This handout follows a small three-helix protein, the binder, as it is edited against one face of a bacterial adenylate kinase, the target. Every structure and every binding effect described here is a computed estimate, and only experiments could confirm it.

Target sequence: MNKNIHIILLGPPGCGKGTQAQKLIREFGFVQLSTGDMLRAAISKGTEIGMQAKSIIDKGELVSDEIVIGIVRDRIFSTECECGYMLDGFPRTLVQAEKLDQILSDRNQKIDVVLRLCFS
Starting binder: QMSEEELKIRKFFRERNGNAVKTALMIVKFFSKEKGISKKEMFEKIKEDNPGKFTEEQIKEIEDYIQ

Folding the sequences together gives this model.
Amino acid sequence: MNKNIHIILLGPPGCGKGTQAQKLIREFGFVQLSTGDMLRAAISKGTEIGMQAKSIIDKGELVSDEIVIGIVRDRIFSTECECGYMLDGFPRTLVQAEKLDQILSDRNQKIDVVLRLCFS
Amino acid sequence: QMSEEELKIRKFFRERNGNAVKTALMIVKFFSKEKGISKKEMFEKIKEDNPGKFTEEQIKEIEDYIQ
Repeated sequence: MNKNIHIILLGPPGCGKGTQAQKLIREFGFVQLSTGDMLRAAISKGTEIGMQAKSIIDKGELVSDEIVIGIVRDRIFSTECECGYMLDGFPRTLVQAEKLDQILSDRNQKIDVVLRLCFS
Repeated sequence: QMSEEELKIRKFFRERNGNAVKTALMIVKFFSKEKGISKKEMFEKIKEDNPGKFTEEQIKEIEDYIQ
């Protein structure tokens, strides 16, 4: 199995997925990606997309799907994610899933599996 | 108790997945060892968590590998 594996984690907060995800991270070296953490990191780094998001949030507005997609795109193609990743909390809608699939397809990449890991 | 939107996302990726069978086998093998249960039992737990995730062909392929 190629170590560069791309996973989407589904399931509600508190279902146990965080625990099982940490075990996979320790064993296989995946990076766990939450949209909140990616947004905060982009803002802290001062990226163009991160500063756009900060401006919108400072105005009390909701960050658009386009900005969220841009933040996700920047992160999943970064060197930090070369060993694979698990997306947690994104995509949350079919539209977001379609956009994610498109940006991956543009680079001949795919999501390998979409799973709940809520077992005990 | 899967939301309608979650079901749509699962269906969308089900036929677009890269290495879903191989990735699922890797996960089954790992958690089977970690929990001290058979691969068959571990895959049943994964199927229970993931209704409609795998096609019948994928289920057969995975089950053949873990036999």

In the starting model, helix 1 of the binder lies along target residues P91 to D101, with F13 reaching a greasy patch made by I8, A97, I111 and V114. Binder E6, on the same helix, forms a salt bridge with target R116. The loop at binder N17, G18 and N19 meets target I111 and D112. Helix 2 crosses the target strands at I5, I7 and V113, then sets F30 and F31 against the target helix holding K23 and L24. Helix 3 adds M42 and I46 on target F119, and D49 near R116 and C118.

Each step edits the baseline, meaning the best design so far. Only a set of edits with better predicted binding replaces it. Try to guess each answer before reading on.

What happens if helix 1 of the binder takes R10->F/F13->L? Predicted binding is weaker, and the baseline stays as it is. R10 starts close to target R116, a like charge, but F10 finds no steady partner on the target. F13 packs on I8, A97, I111 and V114, while L13 keeps only V114. The smaller leucine probably leaves part of that greasy patch uncovered, though the two edits can't be separated.

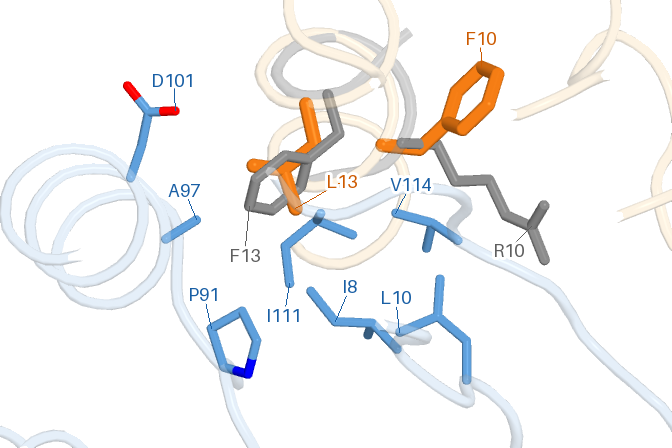
Binder edits F13->L and R10->F near target residues I8, A97, I111 and V114, with the old side chains gray, the new ones orange and the target's residues blue. Throughout, dashed lines are the polar contacts of just the one model drawn; the text counts only contacts that most of the models share.

How does the binder respond to E6->R/F12->L/G18->N/M42->F, spread over two helices and a loop? The modelled interface deteriorates badly, so none of the four is kept. E6 loses its salt bridge with target R116; R6 bonds to the backbone of G11 instead. L12 still packs on L94, A97 and E98 but drops D101. The loop's backbone bonding around target D112 rearranges, while F42 stays on F119 just as M42 did. Putting a positive charge at position 6, facing positive R116, is a likely part of the cost.

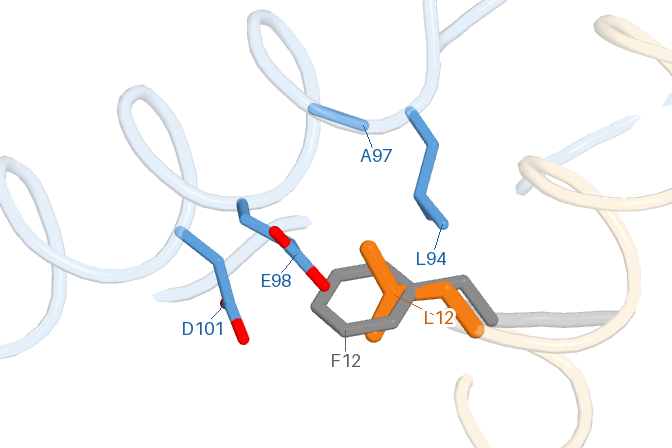
Binder edit F12->L beside target residues L94, A97, E98 and D101.

Can the binder take Q1->H/N17->L, one edit at its very start and one in the loop after helix 1? It becomes a much poorer predicted binder, and the baseline is unchanged. Q1 only grazes target R116, whereas N17 packs on D112. The model can't place either new side chain with confidence, so the contacts don't explain the drop. One possible reason is that greasy leucine suits the neighborhood of charged D112 less well than polar asparagine.

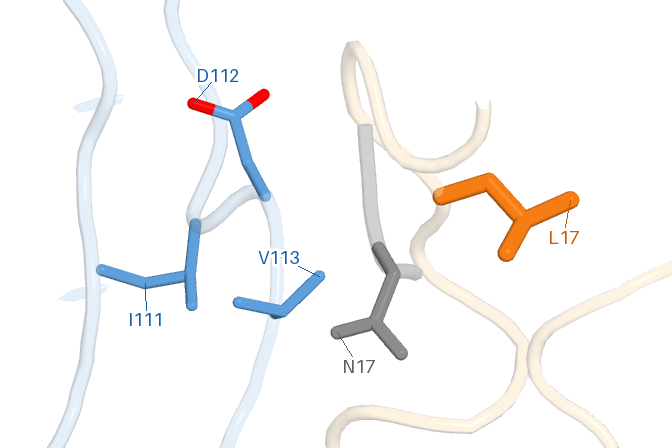
Binder edit N17->L near target residues I111, D112 and V113.

What if two helix 1 side chains are swapped as E6->D/F13->H? There is a large predicted loss, and both edits are dropped. The whole binder shifts on the target. D6 no longer reaches L10 or R116, and H13 has no steady contact where F13 had four. Neighboring E5 and I9 lose contacts too, while I27 and F31 on helix 2 pick up new ones. Histidine is more polar than phenylalanine, which probably fits a greasy patch poorly, but aspartate's shorter reach may matter as well.

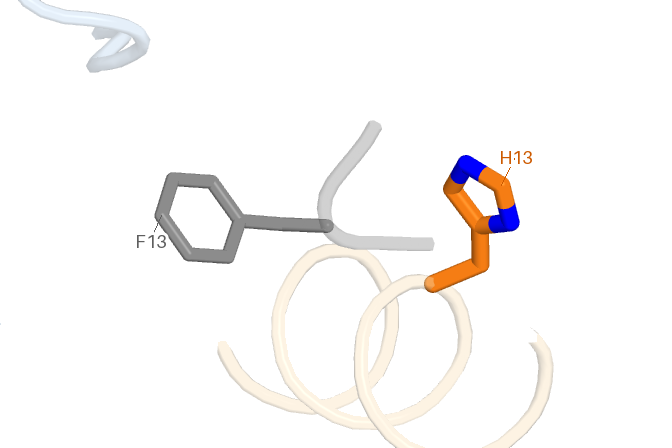
Binder edit F13->H with the old binder laid onto the new pose, where no target residue is close enough to be drawn.

Do milder swaps fare differently, as in E6->Q/I9->M/M26->L/K35->Q? Predicted affinity decreases sharply, and the baseline holds. Q6 makes no steady contact, so the salt bridge with target R116 is gone. M9 packs on L94 and A97 but leaves P91, R92 and T93. On helix 2, L26 keeps F28 and loses I5, while Q35 still packs on F119 and bonds to the backbone of S120. Glutamine is close to glutamate in size but has no charge to offer R116, which is a plausible share of the loss.

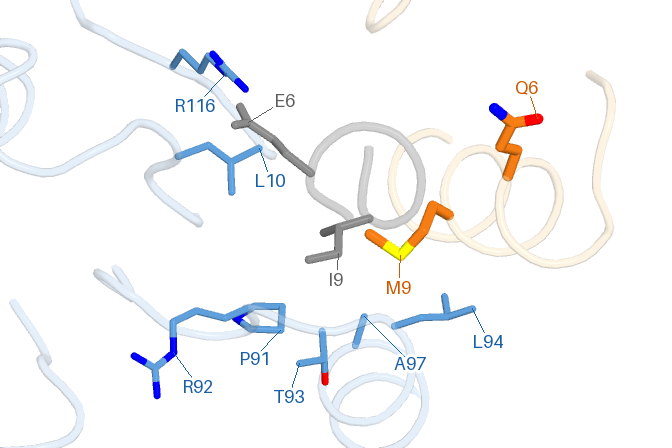
Binder edits I9->M and E6->Q near target residues L10, P91, R92, T93, L94, A97 and R116.

What becomes of E5->A/N19->L/F30->L/D49->E, which touches every part of the binder? The result is a far weaker predicted binder, and nothing is carried forward. Before the edits, E5 bonds to the backbone of target L94, N19 bonds through its own backbone to D112, F30 covers K23, L24, E27 and F28, and D49 bonds to the backbone of C118 and F119. Afterward none of the four new side chains has a dependable position. The contacts therefore can't say which edit does the harm.

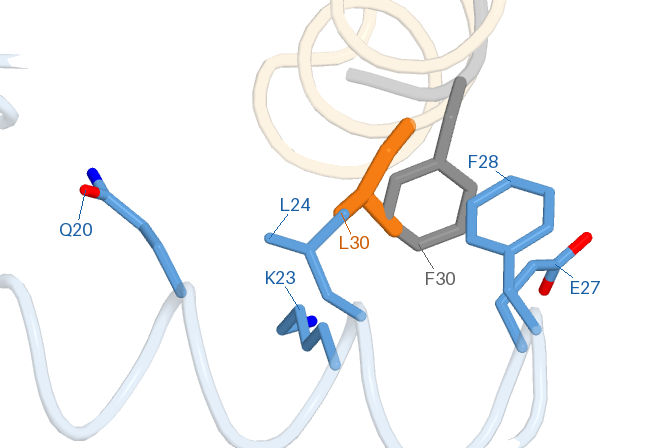
Binder edit F30->L near target residues Q20, K23, L24, E27 and F28.

Will a longer, flexible side chain do at position 13, with a bulky one where helix 2 begins, in F13->M/A20->F? Predicted binding is weaker, so the baseline remains. M13 keeps I111 and V114 of the target but lets go of I8 and A97. A20 gives up its backbone bond with D112, and F20 packs on V113 instead. Flat, rigid phenylalanine may cover the patch at position 13 better than methionine, though the change at position 20 could also contribute.

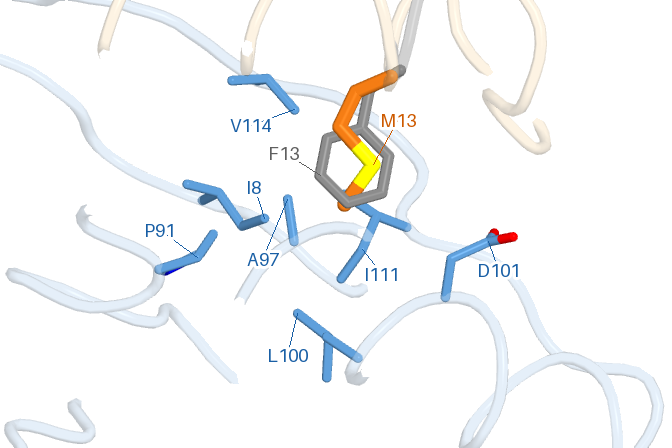
Binder edit F13->M near target residues I8, A97, I111 and V114.

How does I9->L/A20->L/E34->V/F54->Y change the picture? The modelled interface deteriorates by a wide margin, and the baseline stands. The pose shifts again. L9 keeps P91 and R92 but loses T93 and A97, and neither L20 nor Y54 holds a steady target contact. On helix 2, E34 had a salt bridge with target K23; V34 merely brushes Q20. Valine has no charge to pair with that lysine, a likely factor among several.

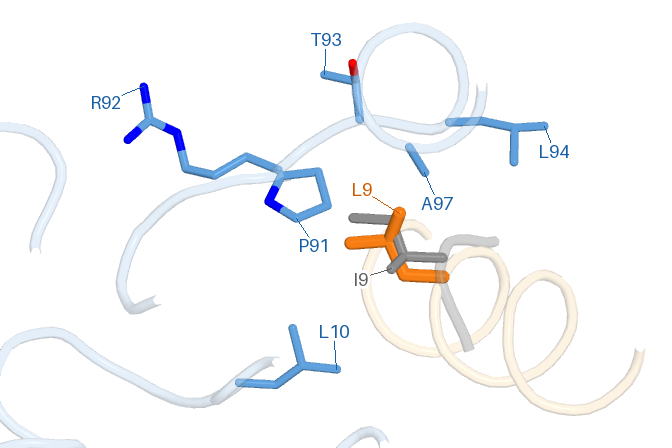
Binder edit I9->L near target residues P91, R92, T93 and A97.

Since binder R10 sits near target R116, what does the pair I9->L/R10->K do? It gives a predicted loss, and both edits are set aside. K10 makes no steady contact, so the close like charge disappears without any overall benefit. L9 keeps T93 alone of the four residues I9 touched. In the loop, G18 and N19 lose their backbone bonds to target I111 and D112. Leucine has the same size as isoleucine but a different shape, which may be why it covers this spot less fully.

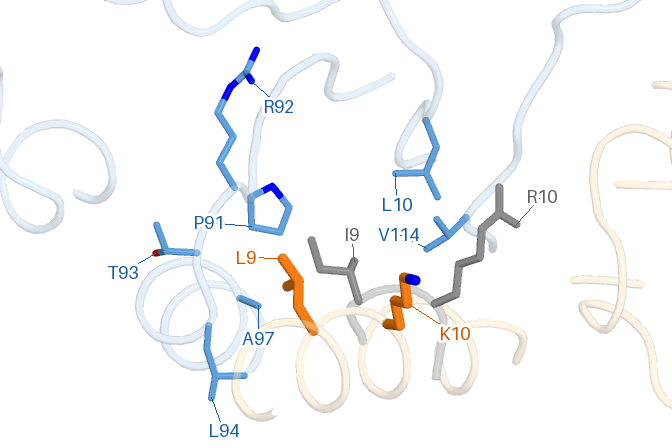
Binder edits I9->L and R10->K near target residues P91, R92, T93, L94 and A97.

What if position 9 becomes much larger, in I9->W/R16->N? This is a poorer predicted binder, and the baseline keeps its isoleucine. W9 actually touches more of the target, adding I8, L10, L94 and V114 to the old four. N16, like R16 before it, has only glancing contacts. Meanwhile E6 loses its salt bridge with R116 and N17 leaves D112. Perhaps the bulky tryptophan crowds its surroundings; in any case, more contact at one position doesn't ensure a better prediction.

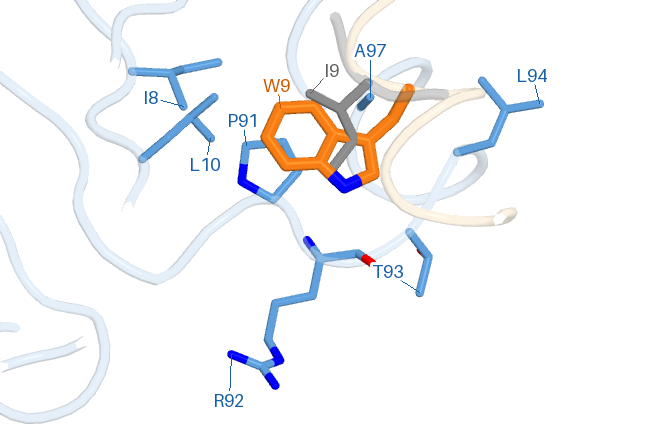
Binder edit I9->W near target residues I8, L10, P91, R92, T93, L94 and A97.

Do residues at the margin matter, as tested by M2->D/K22->R? Predicted binding is much weaker, and neither edit is retained. M2 only grazes target R116, and D2 has no steady contact despite its opposite charge. K22 touches nothing on the target, while R22 just reaches N2. Elsewhere, I9 leaves A97, N17 leaves D112 and G18 loses its backbone bond with I111. These losses fit a weaker interface, but the contacts don't show why such marginal edits would cause them.

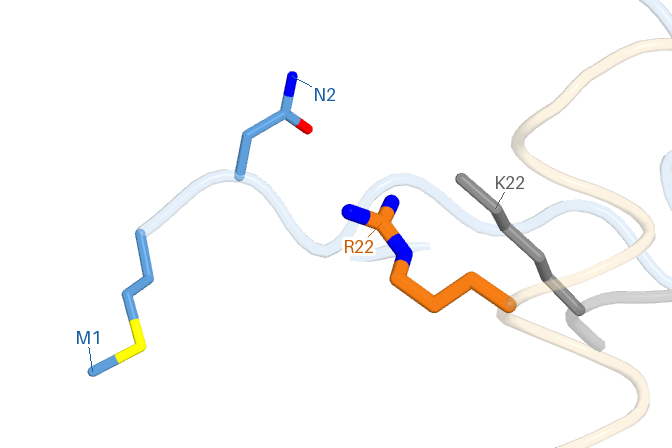
Binder edit K22->R near target residues M1 and N2.

What does trimming helix 1 do, with M2->L/E6->Q/K8->A/F13->L? There is a large predicted loss, and the baseline is still the starting design. L2 now packs on target R116, but Q6 has no steady contact and A8 hardly reaches L94, where K8 packed. L13 holds I111 and V114 without I8 or A97. Smaller side chains at positions 8 and 13 probably cover less of the target, and the missing charge at position 6 may add to that.

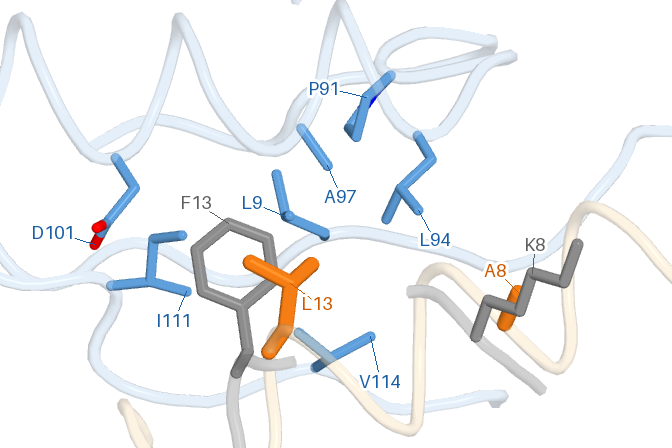
Binder edits F13->L and K8->A near target residues I8, L94, A97, I111 and V114.

Could helix 1 carry two tyrosines, E5->Y/F12->Y? Predicted binding is stronger, and both edits join the baseline. Y12 keeps every contact F12 had, with L94, A97, E98 and D101, and adds a hydrogen bond to D101. Y5 gives up T93 and the bond to the backbone of L94, and packs on R92. E6 gains a bond to the backbone of G11, although I9 loses R92 and A97. Tyrosine keeps the aromatic ring and adds a polar group, which plausibly suits a spot that is part greasy, part acidic. The two edits aren't tested apart.

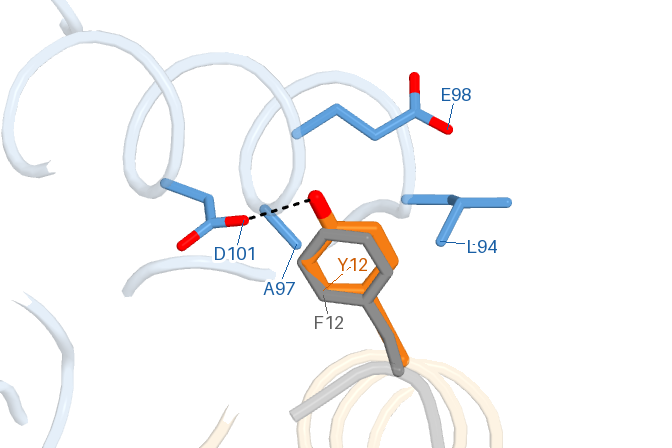
Binder edit F12->Y near target residues L94, A97, E98 and D101.

With Y12 in the baseline, what follows from Y12->E/R16->K/F31->Y/K35->M? Predicted affinity decreases heavily, and Y12 stays. E12 still packs on A97, E98 and D101, but its negative charge now sits close to two acids, E98 and D101. On helix 2, Y31 bonds to the backbone of Q20 yet loses K23 and F119, and M35 loses its hold on S120. Repulsion between like charges at position 12 is a likely contributor, alongside the other edits.

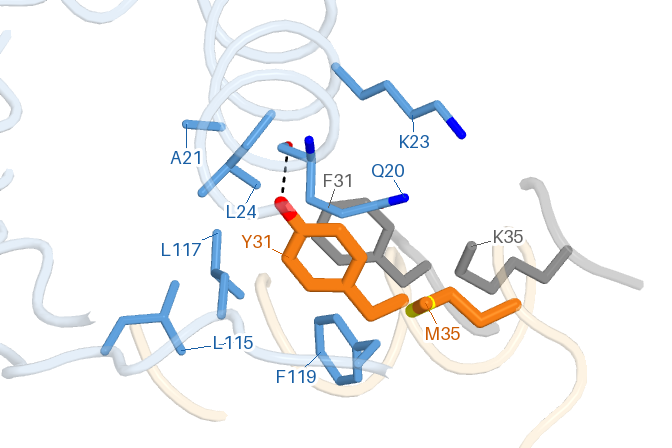
Binder edits F31->Y and K35->M near target residues Q20, K23, L24, L117 and F119.

What happens when a charged and an aromatic side chain both go, in E6->H/F31->M? The binder is predicted to be far poorer, and the baseline is untouched. H6 stays against L10 and G11 but loses its salt bridge with target R116 and its bond to the backbone of G11. M31 keeps Q20 and F119 while K23 and L24 drop away. The loop also loses contacts with I111 and D112. Losing glutamate's negative charge beside R116 probably hurts, but F31->M may weigh just as much.

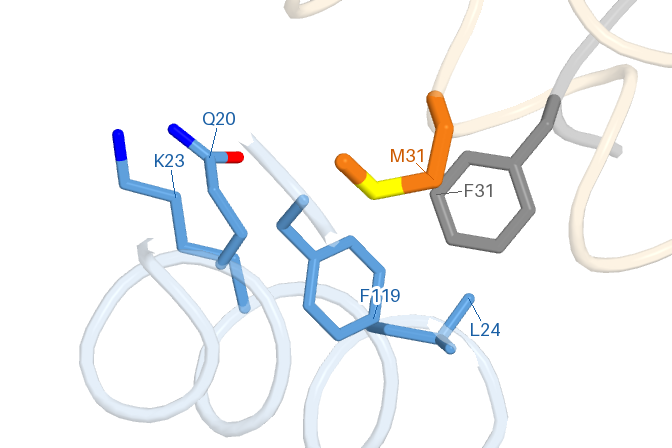
Binder edit F31->M near target residues Q20, K23, L24 and F119.

And what of Q1->S/A20->P/K53->V/F54->Y, which works around the edge of helix 1's partners and the binder's tail? The modelled interface improves, and all four edits are carried forward. P20, at the start of helix 2, trades a backbone bond with D112 for packing on V113. Y54 moves from L115 to V113, V53 has only light contact with V113 and V114, and S1 grazes R116 where Q1 had a backbone bond. I9 also gains V114. Greasy contact with V113 may help, but the contacts don't clearly account for the gain, and no single edit can claim it.

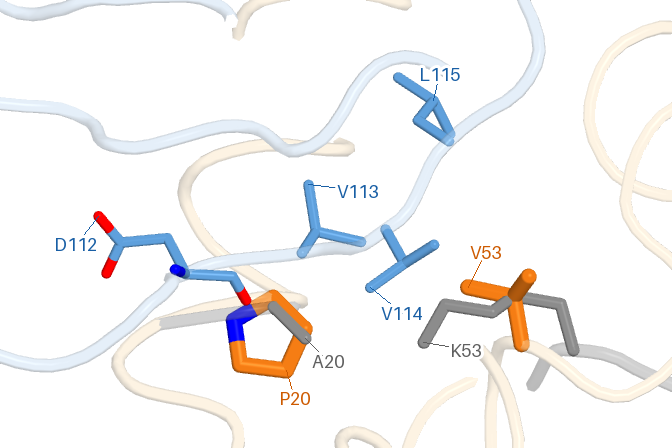
Binder edits A20->P and K53->V near target residues D112, V113, V114 and L115.

The best design is therefore the starting binder with E5->Y/F12->Y and Q1->S/A20->P/K53->V/F54->Y, and it is a better predicted binder than the start.

Final binder: SMSEYELKIRKYFRERNGNPVKTALMIVKFFSKEKGISKKEMFEKIKEDNPGVYTEEQIKEIEDYIQ

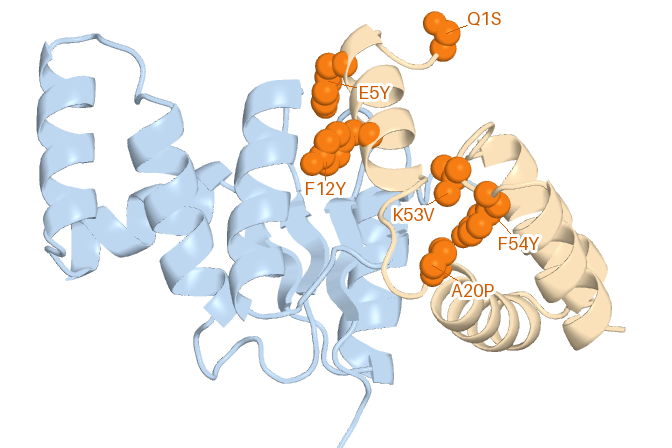
The whole final complex, with the target pale blue, the binder pale orange and the side chains that differ from the start shown as orange spheres.

What do the predictions favor on this target? On helix 1, they favor phenylalanine at position 13, against I8, A97, I111 and V114: leucine, methionine and histidine all appear in weaker sets. They favor glutamate at position 6, near R116, since arginine, aspartate, glutamine and histidine do no better. Position 12 seems to want an aromatic ring, with tyrosine in a stronger pair, and an acid beside E98 and D101 looks best avoided. Isoleucine at position 9 outlasts leucine, methionine and tryptophan, so neither a reshaped nor a much larger side chain is favored there.

On helix 2, phenylalanines at 30 and 31 cover the K23 and L24 region, and glutamate at 34 pairs with K23; replacing any of them comes with a large predicted loss. In the loop, N17, G18 and N19 are best left to meet I111 and D112. D49, on helix 3, also seems worth keeping as aspartate.

These lessons keep their doubt, because every step combines edits. Position 54 shows why: tyrosine there appears in both a weaker set and a stronger one. At position 20, leucine and phenylalanine sit in weaker sets and proline in a stronger one, so proline is promising but unproven alone. The safest reading is to protect the greasy and charged contacts already in place, and to add polar reach only where the ring beneath it stays.